Sequence changes in a nanobody against a t-SNARE coiled-coil homology domain-containing protein from a Gammaproteobacteria bacterium

The target is a largely helical bacterial protein, of which the sequence shown may be a single domain. The binder is a nanobody of 124 residues. Both chains are numbered sequentially from their first residue, so the binder numbers do not follow an antibody numbering scheme.

Target sequence: MKSFKEQLEEIEERVKASNATRKKLSKKLDRQHAADLNLKVKNVITDLDNLAWKLENQIDITGHENEVKNVTSQIDKIISDSKKLQNDLKKTTKALMK

Starting binder sequence: DVQLVESGGGLVHPGGSLRLSCAASGRTSGIKYMGWFRQAPGKDREFVAAISWSVENTYYADSVQGRFTISRDNDKNSVYLQMNSLKPEDTAVYYCAALLKGIISSVFGGFAYWGRGTQVTVSS

Every structure and every outcome described here was computed, not measured; the effects are plausible predictions that no experiment has confirmed.

In the starting design, all three binding loops met the target. In CDR1, K32 formed salt bridges with target E56 and D76, while Y33 hydrogen-bonded to D49 and to the backbone of D49 and W53, and packed against both residues. In CDR2, A50 packed on target W53, S52 hydrogen-bonded to D49, and V55 lay against I45, T46 and D49. N57 hydrogen-bonded to D49 and the T46 backbone, Y59 covered N50 and W53 and hydrogen-bonded around D49 and N50, and the backbone of S54 reached K83. The binder's own E56 formed a salt bridge with target K42. In CDR3, I104 packed on target E56, E65 and K69, S106 on T62 and F111 on W53, while the backbone of G102 hydrogen-bonded to K69. F47, a framework residue, also packed on W53.

The first design carried Y33->F + S52->G + G109->R + G110->K. Y33 hydrogen-bonded to target D49 and packed on D49 and W53, and S52 hydrogen-bonded to D49. G109 and G110 made only slight contact near target E56. In this binder, the four changes together were predicted to reduce binding sharply, and the running best stayed the starting design. The model gave no reliable placement for the new side chains. One likely factor is that phenylalanine and glycine both lack the hydroxyl groups that had served D49.

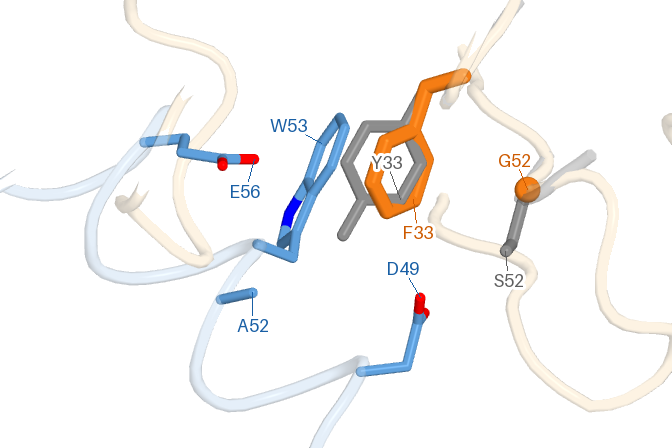
Close-up of Y33->F and S52->G laid onto the earlier design's pose, with the old side chains in gray, the new ones in orange and target residues D49, A52, W53 and E56 in blue. These views use one predicted model apiece and draw its polar contacts as dashes; a bond that most other predictions lack is treated as absent in the text.

The second design carried N57->H + Y59->F, both in CDR2. N57 hydrogen-bonded to target D49 and the T46 backbone and packed on both residues. Y59 hydrogen-bonded to D49 and to the backbone of D49 and N50, and packed on N50 and W53. For the binder in complex with the target, this variant was a predicted affinity-reducing change, and the starting design remained the running best. The new contacts could not be modelled with confidence. Phenylalanine keeps the ring of Y59 but not its hydroxyl, so lost hydrogen bonding may have contributed.

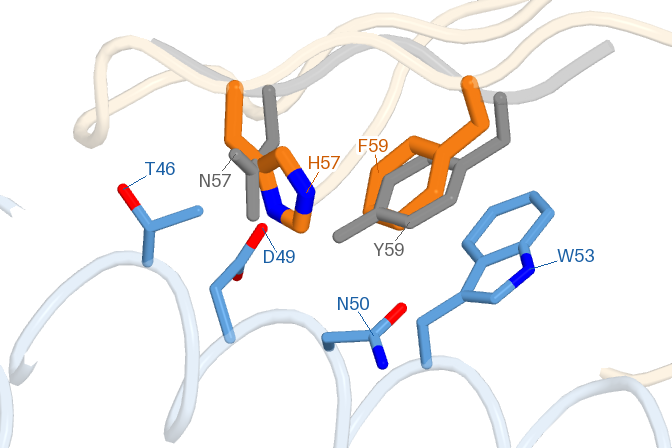
Close-up of N57->H and Y59->F beside target residues T46, D49, N50 and W53.

The third design carried Y33->F + N57->E + G109->N + G110->D. Y33 and N57 both hydrogen-bonded to target D49, whereas the two glycines only grazed the area around E56. After these changes, the binder was predicted to bind much more loosely, and the running best was unchanged. No dependable contacts could be assigned to the new residues. Glutamate at 57 and aspartate at 110 put negative charge near target D49 and E56, which are also acidic, so repulsion is a reasonable inference.

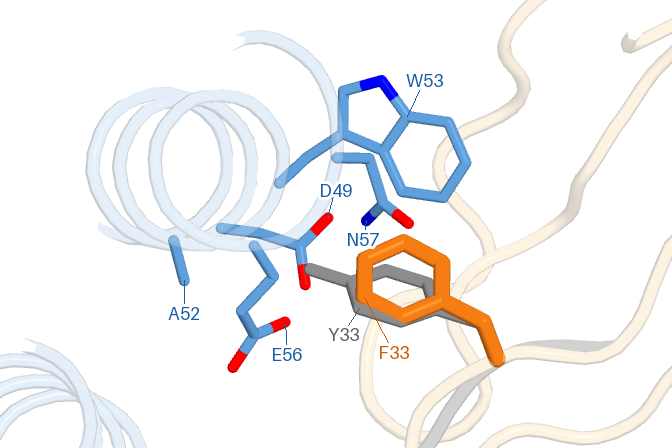
Close-up of Y33->F laid onto the earlier design's pose, with target residues D49, A52, W53, E56 and N57.

The fourth design carried S52->Y + N57->Q. S52 supplied a hydrogen bond to target D49, and N57 bonded to D49 and to the backbone of T46. It would seem that this pair leaves predicted affinity for the target far lower, so the starting design was kept as the running best. The modelled position of both new side chains was uncertain. Both are larger than the residues they replaced, and crowding in this closely packed part of CDR2 may be the reason, although glutamine keeps the amide of asparagine.

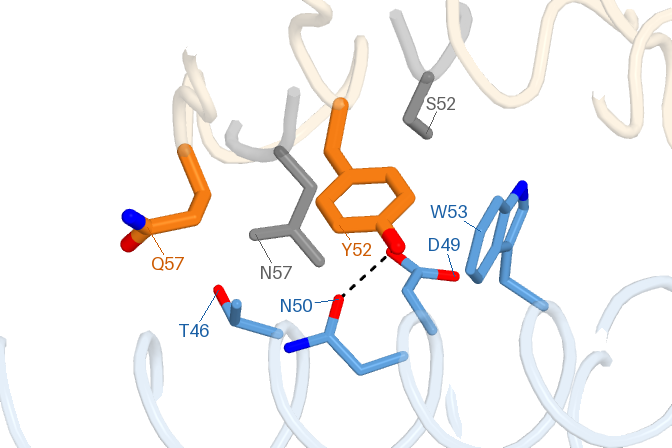
Close-up of N57->Q and S52->Y with target residues T46, D49, N50 and W53.

The fifth design carried A50->V + Y59->T. A50 packed on target W53, and Y59 packed on N50 and W53 while hydrogen-bonding around D49 and N50. Checked in silico, the pair looks like a predicted binder downgrade, and the running best did not change. V50 still packed on W53, but T59 made only slight contact with N50 and W53. N57 gained a hydrogen bond to N50 and lost the one to the T46 backbone, while Y33 and V55 also gave up some packing. Threonine has no aromatic ring, which probably left target W53 less well covered.

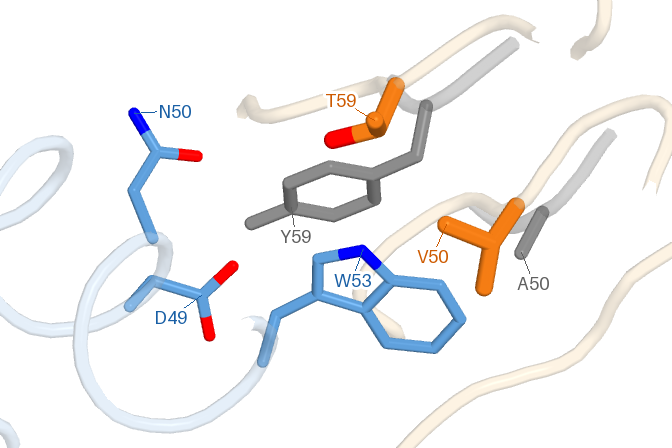
Close-up of Y59->T and A50->V with target residues D49, N50 and W53.

The sixth design carried Y59->W + G102->R. Y59 made the packing and hydrogen bonds already described, and the backbone of G102 hydrogen-bonded to target K69. As a result of these changes, predicted affinity toward the target is neither gained nor lost, and the starting design stayed the running best. W59 packed on D49 and W53 and hydrogen-bonded to N50. R102 merely brushed K69, a residue of the same charge. Y33 lost some of its contact with D49, and N57 gained a hydrogen bond to N50. Tryptophan keeps an aromatic surface at position 59, which may be why the overall balance held.

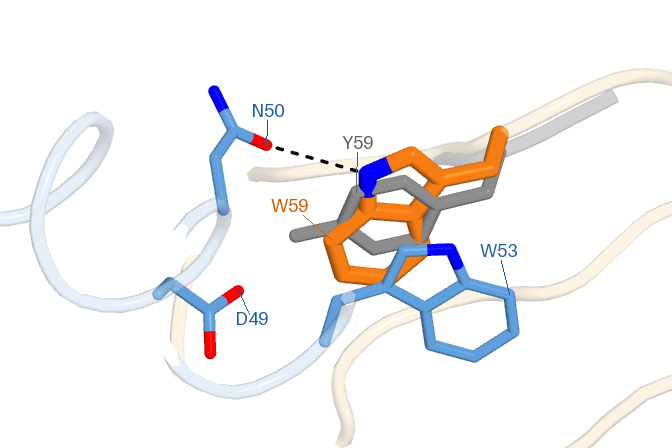
Close-up of Y59->W with target residues D49, N50 and W53.

The seventh design carried S54->L + Y59->I + S105->V + F108->I. The backbone of S54 bonded to target K83, and Y59 had its usual role. S105 and F108 only skimmed target I61 and N57, respectively. In this binder, the four changes were predicted to reduce binding, and the running best stayed as it was. L54 kept the backbone hydrogen bond to K83, and positions 105 and 108 made the same marginal contacts as before. I59 packed on W53 alone. Isoleucine has neither a ring nor a polar group, so the lost hydrogen bonds at 59 are a likely factor, though not an isolated one.

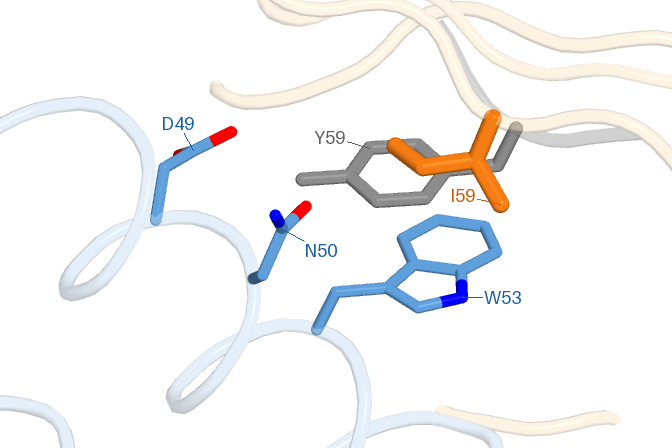
Close-up of Y59->I with target residues D49, N50 and W53.

The eighth design carried Y33->L + I104->Y. Y33 hydrogen-bonded to target D49 and packed on D49 and W53, and I104 packed on E56, E65 and K69. For the binder in complex with the target, this variant was a strongly affinity-reducing change by prediction, and the starting design remained the running best. Neither new side chain could be placed reliably. Leucine cannot form the side-chain hydrogen bonds that tyrosine made to D49, which probably counted against the pair.

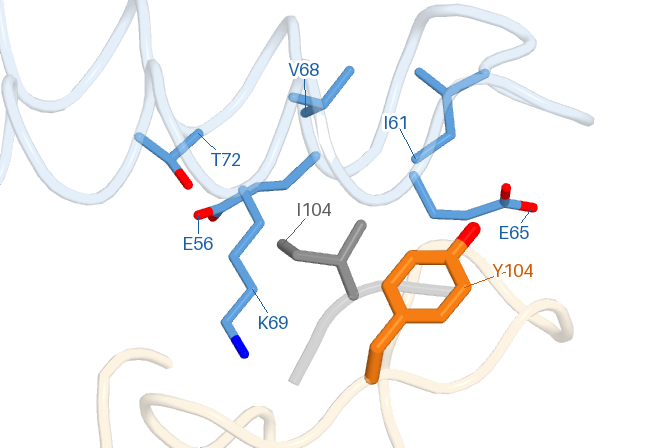
Close-up of I104->Y laid onto the earlier design's pose, with target residues E56, I61, E65, V68, K69 and T72.

The ninth design carried Y33->I + S52->Y. The residues replaced were two hydrogen-bonding partners of target D49. After these changes, the binder was predicted to bind far more loosely, and the running best was again retained. The modelled contacts were not trustworthy enough to interpret. Isoleucine places a purely nonpolar side chain near acidic D49, a poor chemical match that may explain part of the loss.

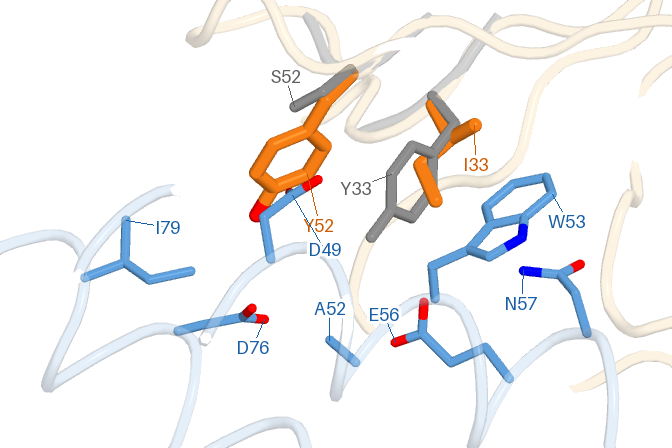
Close-up of Y33->I and S52->Y laid onto the earlier design's pose, with target residues D49, A52, W53, E56, N57, D76 and I79.

The tenth design carried L99->R + I104->R, both in CDR3. L99 lay at the edge of the contact, just reaching target E56 and N57, while I104 packed on E56, E65 and K69. It would seem that this pair leaves predicted affinity for the target higher, and the design became the new running best. R99 still made only light contact with E56 and N57, and R104 touched little beyond I61. Nearby, I103 now packed on K69, S105 formed a backbone hydrogen bond with I61, and Y33 shifted its hydrogen bonding from D49 to E56. Added positive charge close to acidic E56 may have helped, but the two arginines were not tested apart.

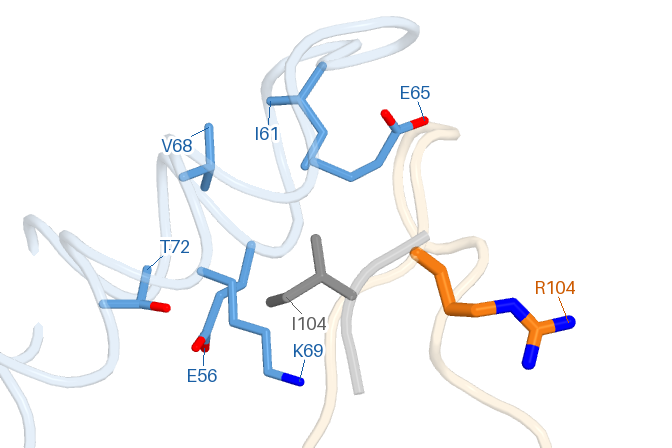
Close-up of I104->R with target residues E56, I61, E65, V68, K69 and T72.

The eleventh design carried Y33->L + R104->S, starting from the arginine-bearing design. Y33 now hydrogen-bonded to target E56 and to the W53 backbone and packed on W53, and R104 had slight contact with I61. Checked in silico, the pair looks like a severe predicted downgrade, and the running best was not replaced. The new side chains had no settled position in the model. Leucine again removed the hydrogen-bonding group at 33, which is the likelier problem given how little R104 had touched.

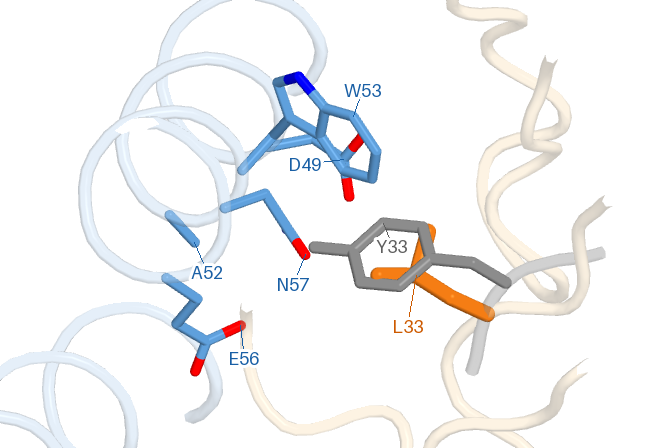
Close-up of Y33->L with target residues D49, A52, W53, E56 and N57.

The twelfth design carried Y33->R + S52->H + R104->V + S105->P. Y33 bonded to target E56 and the W53 backbone, S52 to D49, and R104 grazed I61. S105 shared a backbone hydrogen bond with I61 and also contacted T62 and E65. As a result of these changes, affinity toward the target is predicted to be gained, and this design became the running best. R33 formed salt bridges with D49 and E56 while packing on W53. H52 packed on D49, V104 on E65 and K69, and P105 on E56, I61 and K69. The positive charge of R33 between two acidic residues is a plausible source of the gain, but the other three changes may have shared in it.

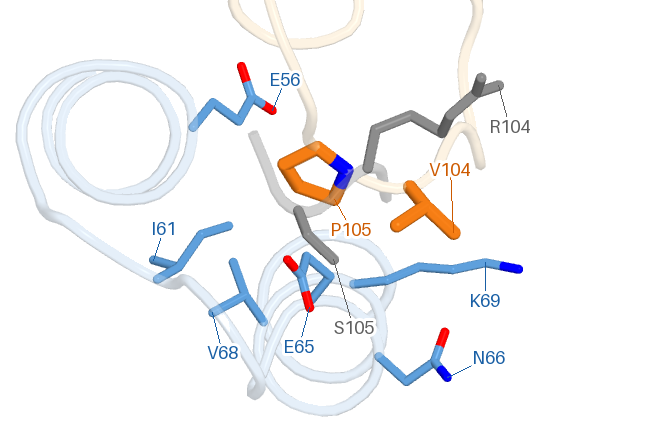
Close-up of S105->P and R104->V, with the old binder laid onto the new pose, beside target residues E56, I61, E65, N66, V68 and K69.

The thirteenth design carried K32->R + N57->W. K32 held salt bridges with target E56 and D76, and N57 hydrogen-bonded to N50 and the T46 backbone while packing on T46 and D49. In this binder, the two changes were predicted to reduce binding greatly, and the running best was unchanged. Their contacts could not be resolved. Arginine keeps the positive charge at 32, whereas tryptophan is much larger than asparagine and lacks its amide, so position 57 is the more likely source of trouble.

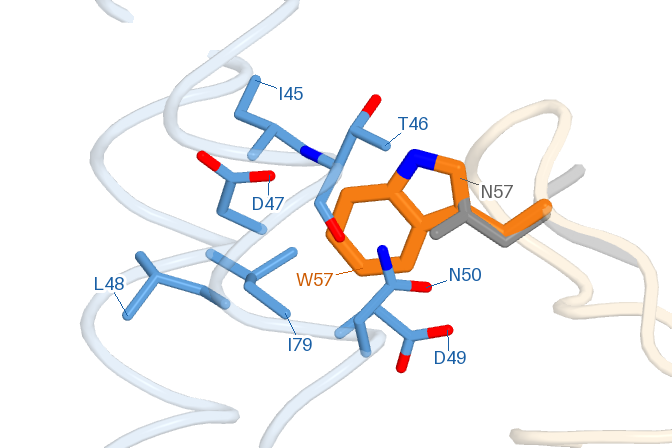
Close-up of N57->W laid onto the earlier design's pose, with target residues I45, T46, D47, L48, D49, N50 and I79.

The fourteenth design carried A50->T + S54->N + N57->H + Y59->N. A50 packed on target W53, S54 had only a light touch on K83, and N57 and Y59 held their networks around T46, D49, N50 and W53. For the binder in complex with the target, this variant was an affinity-reducing change by prediction, and the running best stayed in place. T50 still packed on W53, the N54 backbone bonded to K83, and H57 kept contact with T46, D49 and N50. The binder's E56 also regained its salt bridge with target K42. N59, however, only packed on W53. Losing the tyrosine's ring and hydroxyl probably outweighed the gains.

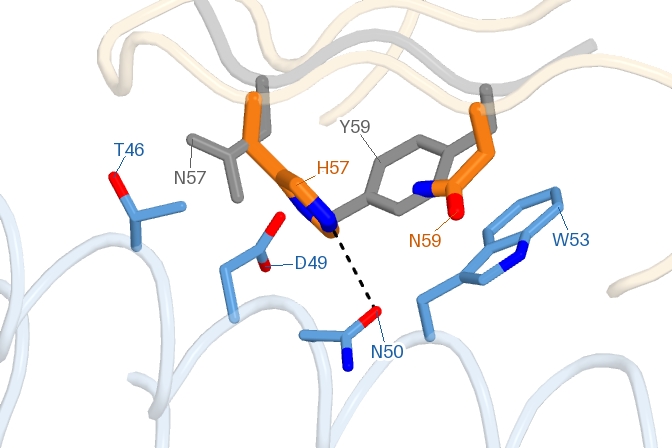
Close-up of N57->H and Y59->N with target residues T46, D49, N50 and W53.

The fifteenth design carried S54->E + G102->I. S54 made slight contact with target K83, and G102 made slight contact with K69 and D76. After these changes, the binder was predicted to bind more loosely, so the running best was kept. E54 still did no more than touch K83, despite their opposite charges, and I102 had no lasting contact with the target. These small differences do not fully explain the result.

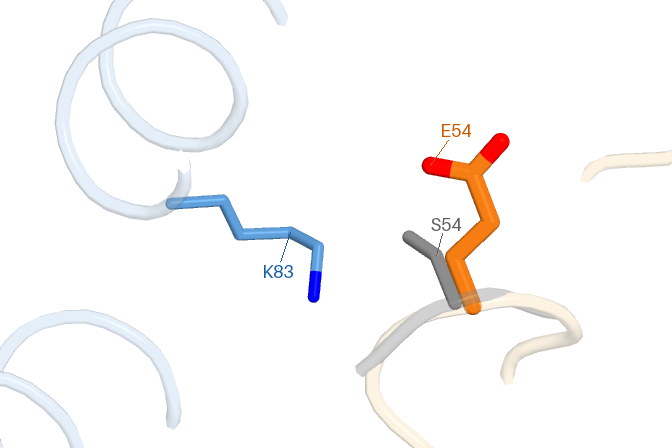
Close-up of S54->E with target residue K83.

The sixteenth design carried A50->F + G109->H. A50 packed on target W53, and G109 sat at the margin near E56 and N57. It would seem that this pair leaves predicted affinity for the target much lower, and the running best was not displaced. The model offered no firm position for either new residue. Phenylalanine is far bulkier than alanine, and there may be no room for it beside W53.

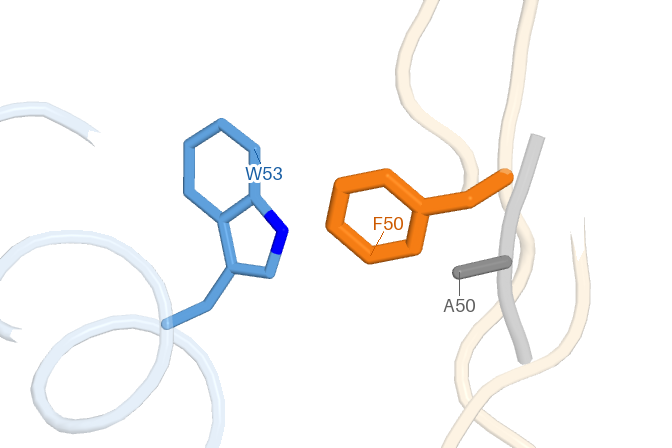
Close-up of A50->F with target residue W53.

The seventeenth design carried R33->Y + R99->K. R33 formed salt bridges with target D49 and E56 and packed on W53, while R99 packed on E56 and formed a salt bridge with it. Checked in silico, the pair looks like a predicted binder downgrade, and the running best remained. Y33 hydrogen-bonded to D49 and packed on D49 and W53, K99 kept its salt bridge with E56, and P105 no longer packed on K69. Tyrosine carries no positive charge to offer the two acids, which may account for much of the loss.

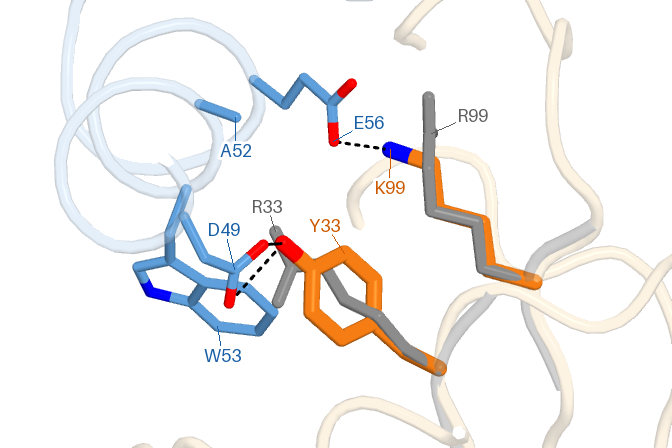
Close-up of R33->Y and R99->K with target residues D49, A52, W53 and E56.

The eighteenth design carried K101->Y + V107->P. K101 made slight contact with target D76, and V107 had no steady contact with the target. As a result of these changes, predicted affinity toward the target is gained, and the design became the new running best. Y101 packed on D76, while P107 still stood clear of the target. P105 added packing on V68, although R99 and V104 each lost some packing, on the acidic residues E56 and E65 respectively. The broader surface of tyrosine may suit this spot better than lysine, but any part played by P107 is unresolved.

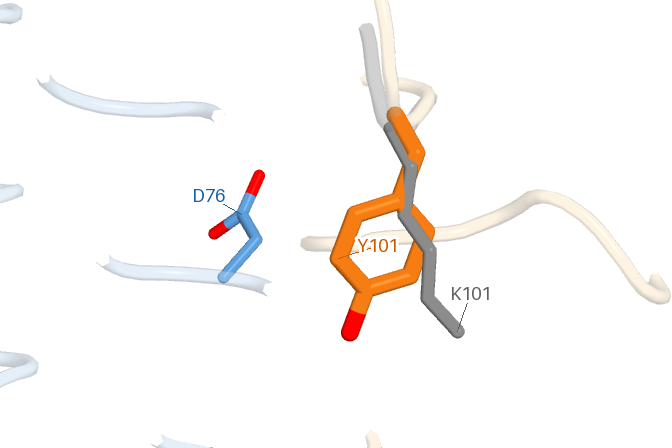
Close-up of K101->Y with target residue D76.

The nineteenth design carried S54->W + Y101->R. S54 was in light contact with target K83, and Y101 packed on D76. In this binder, the two changes were predicted to reduce binding severely, and the running best held. W54 gained nothing on K83, and R101 only skimmed D76 despite its opposite charge. R99 packed on E56 again, but V104 lost its packing on K69 and F111 its packing on W53. The weaker nonpolar packing in CDR3 is a likely contributor.

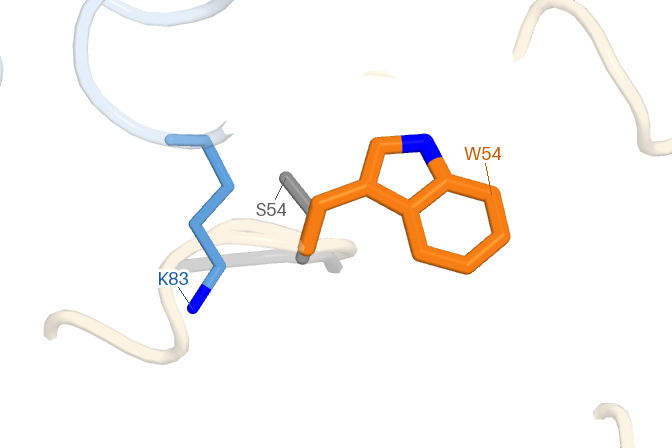
Close-up of S54->W with target residue K83.

The best design overall was therefore the eighteenth, predicted to bind far better than the starting design. It differs from the start by Y33->R, S52->H, L99->R, K101->Y, I104->V, S105->P and V107->P.

Final binder sequence: DVQLVESGGGLVHPGGSLRLSCAASGRTSGIKRMGWFRQAPGKDREFVAAIHWSVENTYYADSVQGRFTISRDNDKNSVYLQMNSLKPEDTAVYYCAARLYGIVPSPFGGFAYWGRGTQVTVSS

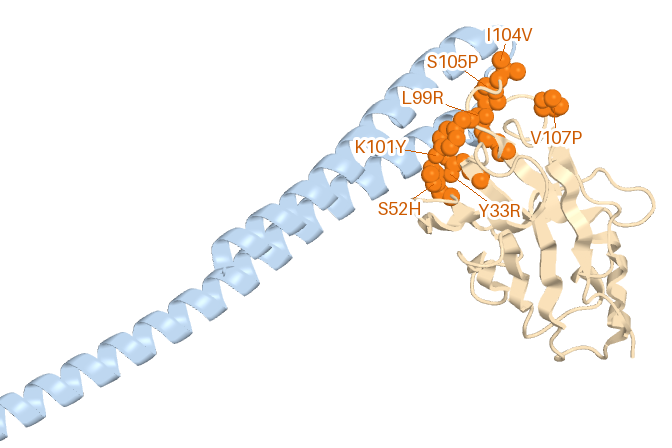
The whole final complex, with the target in pale blue, the binder in pale orange and the side chains that differ from the start shown as orange spheres.

The predictions favor a binder that meets the acidic patch of this target, D49, E56 and D76, with positive charge and hydrogen bonds, and covers W53 with a close-fitting surface. K32 and R33 carry much of this in CDR1. Arginine at 33 appeared in a gain, and returning to tyrosine came with a loss. Phenylalanine, leucine and isoleucine at 33 appeared only in designs with large losses. R99 adds a salt bridge to E56.

In CDR2, the predictions favor a small alanine at 50, a compact asparagine at 57 and a tyrosine at 59. Every replacement tried at 50 or 57 came with a loss. At 59, tryptophan was tolerated in a neutral pair, while phenylalanine, threonine, isoleucine and asparagine all accompanied losses, so an aromatic ring that can also hydrogen-bond seems best. Histidine at 52 was part of a gain, whereas glycine and tyrosine there were not. No replacement of S54 helped, whether nonpolar, polar, acidic or aromatic.

In CDR3, the predictions favor tyrosine at 101 against D76, modest nonpolar residues at 104 and 105 against K69 and its neighbors, and F111 on W53. Glycine at 102 is the safer choice, since arginine was neutral and isoleucine accompanied a loss. Side chains at 109 and 110 appeared only in weaker designs. The main things to avoid are nonpolar residues facing D49, extra negative charge beside the acidic patch, and bulk at 50 or 57. Because the changes were always made in groups, the share owed to any single position remains uncertain.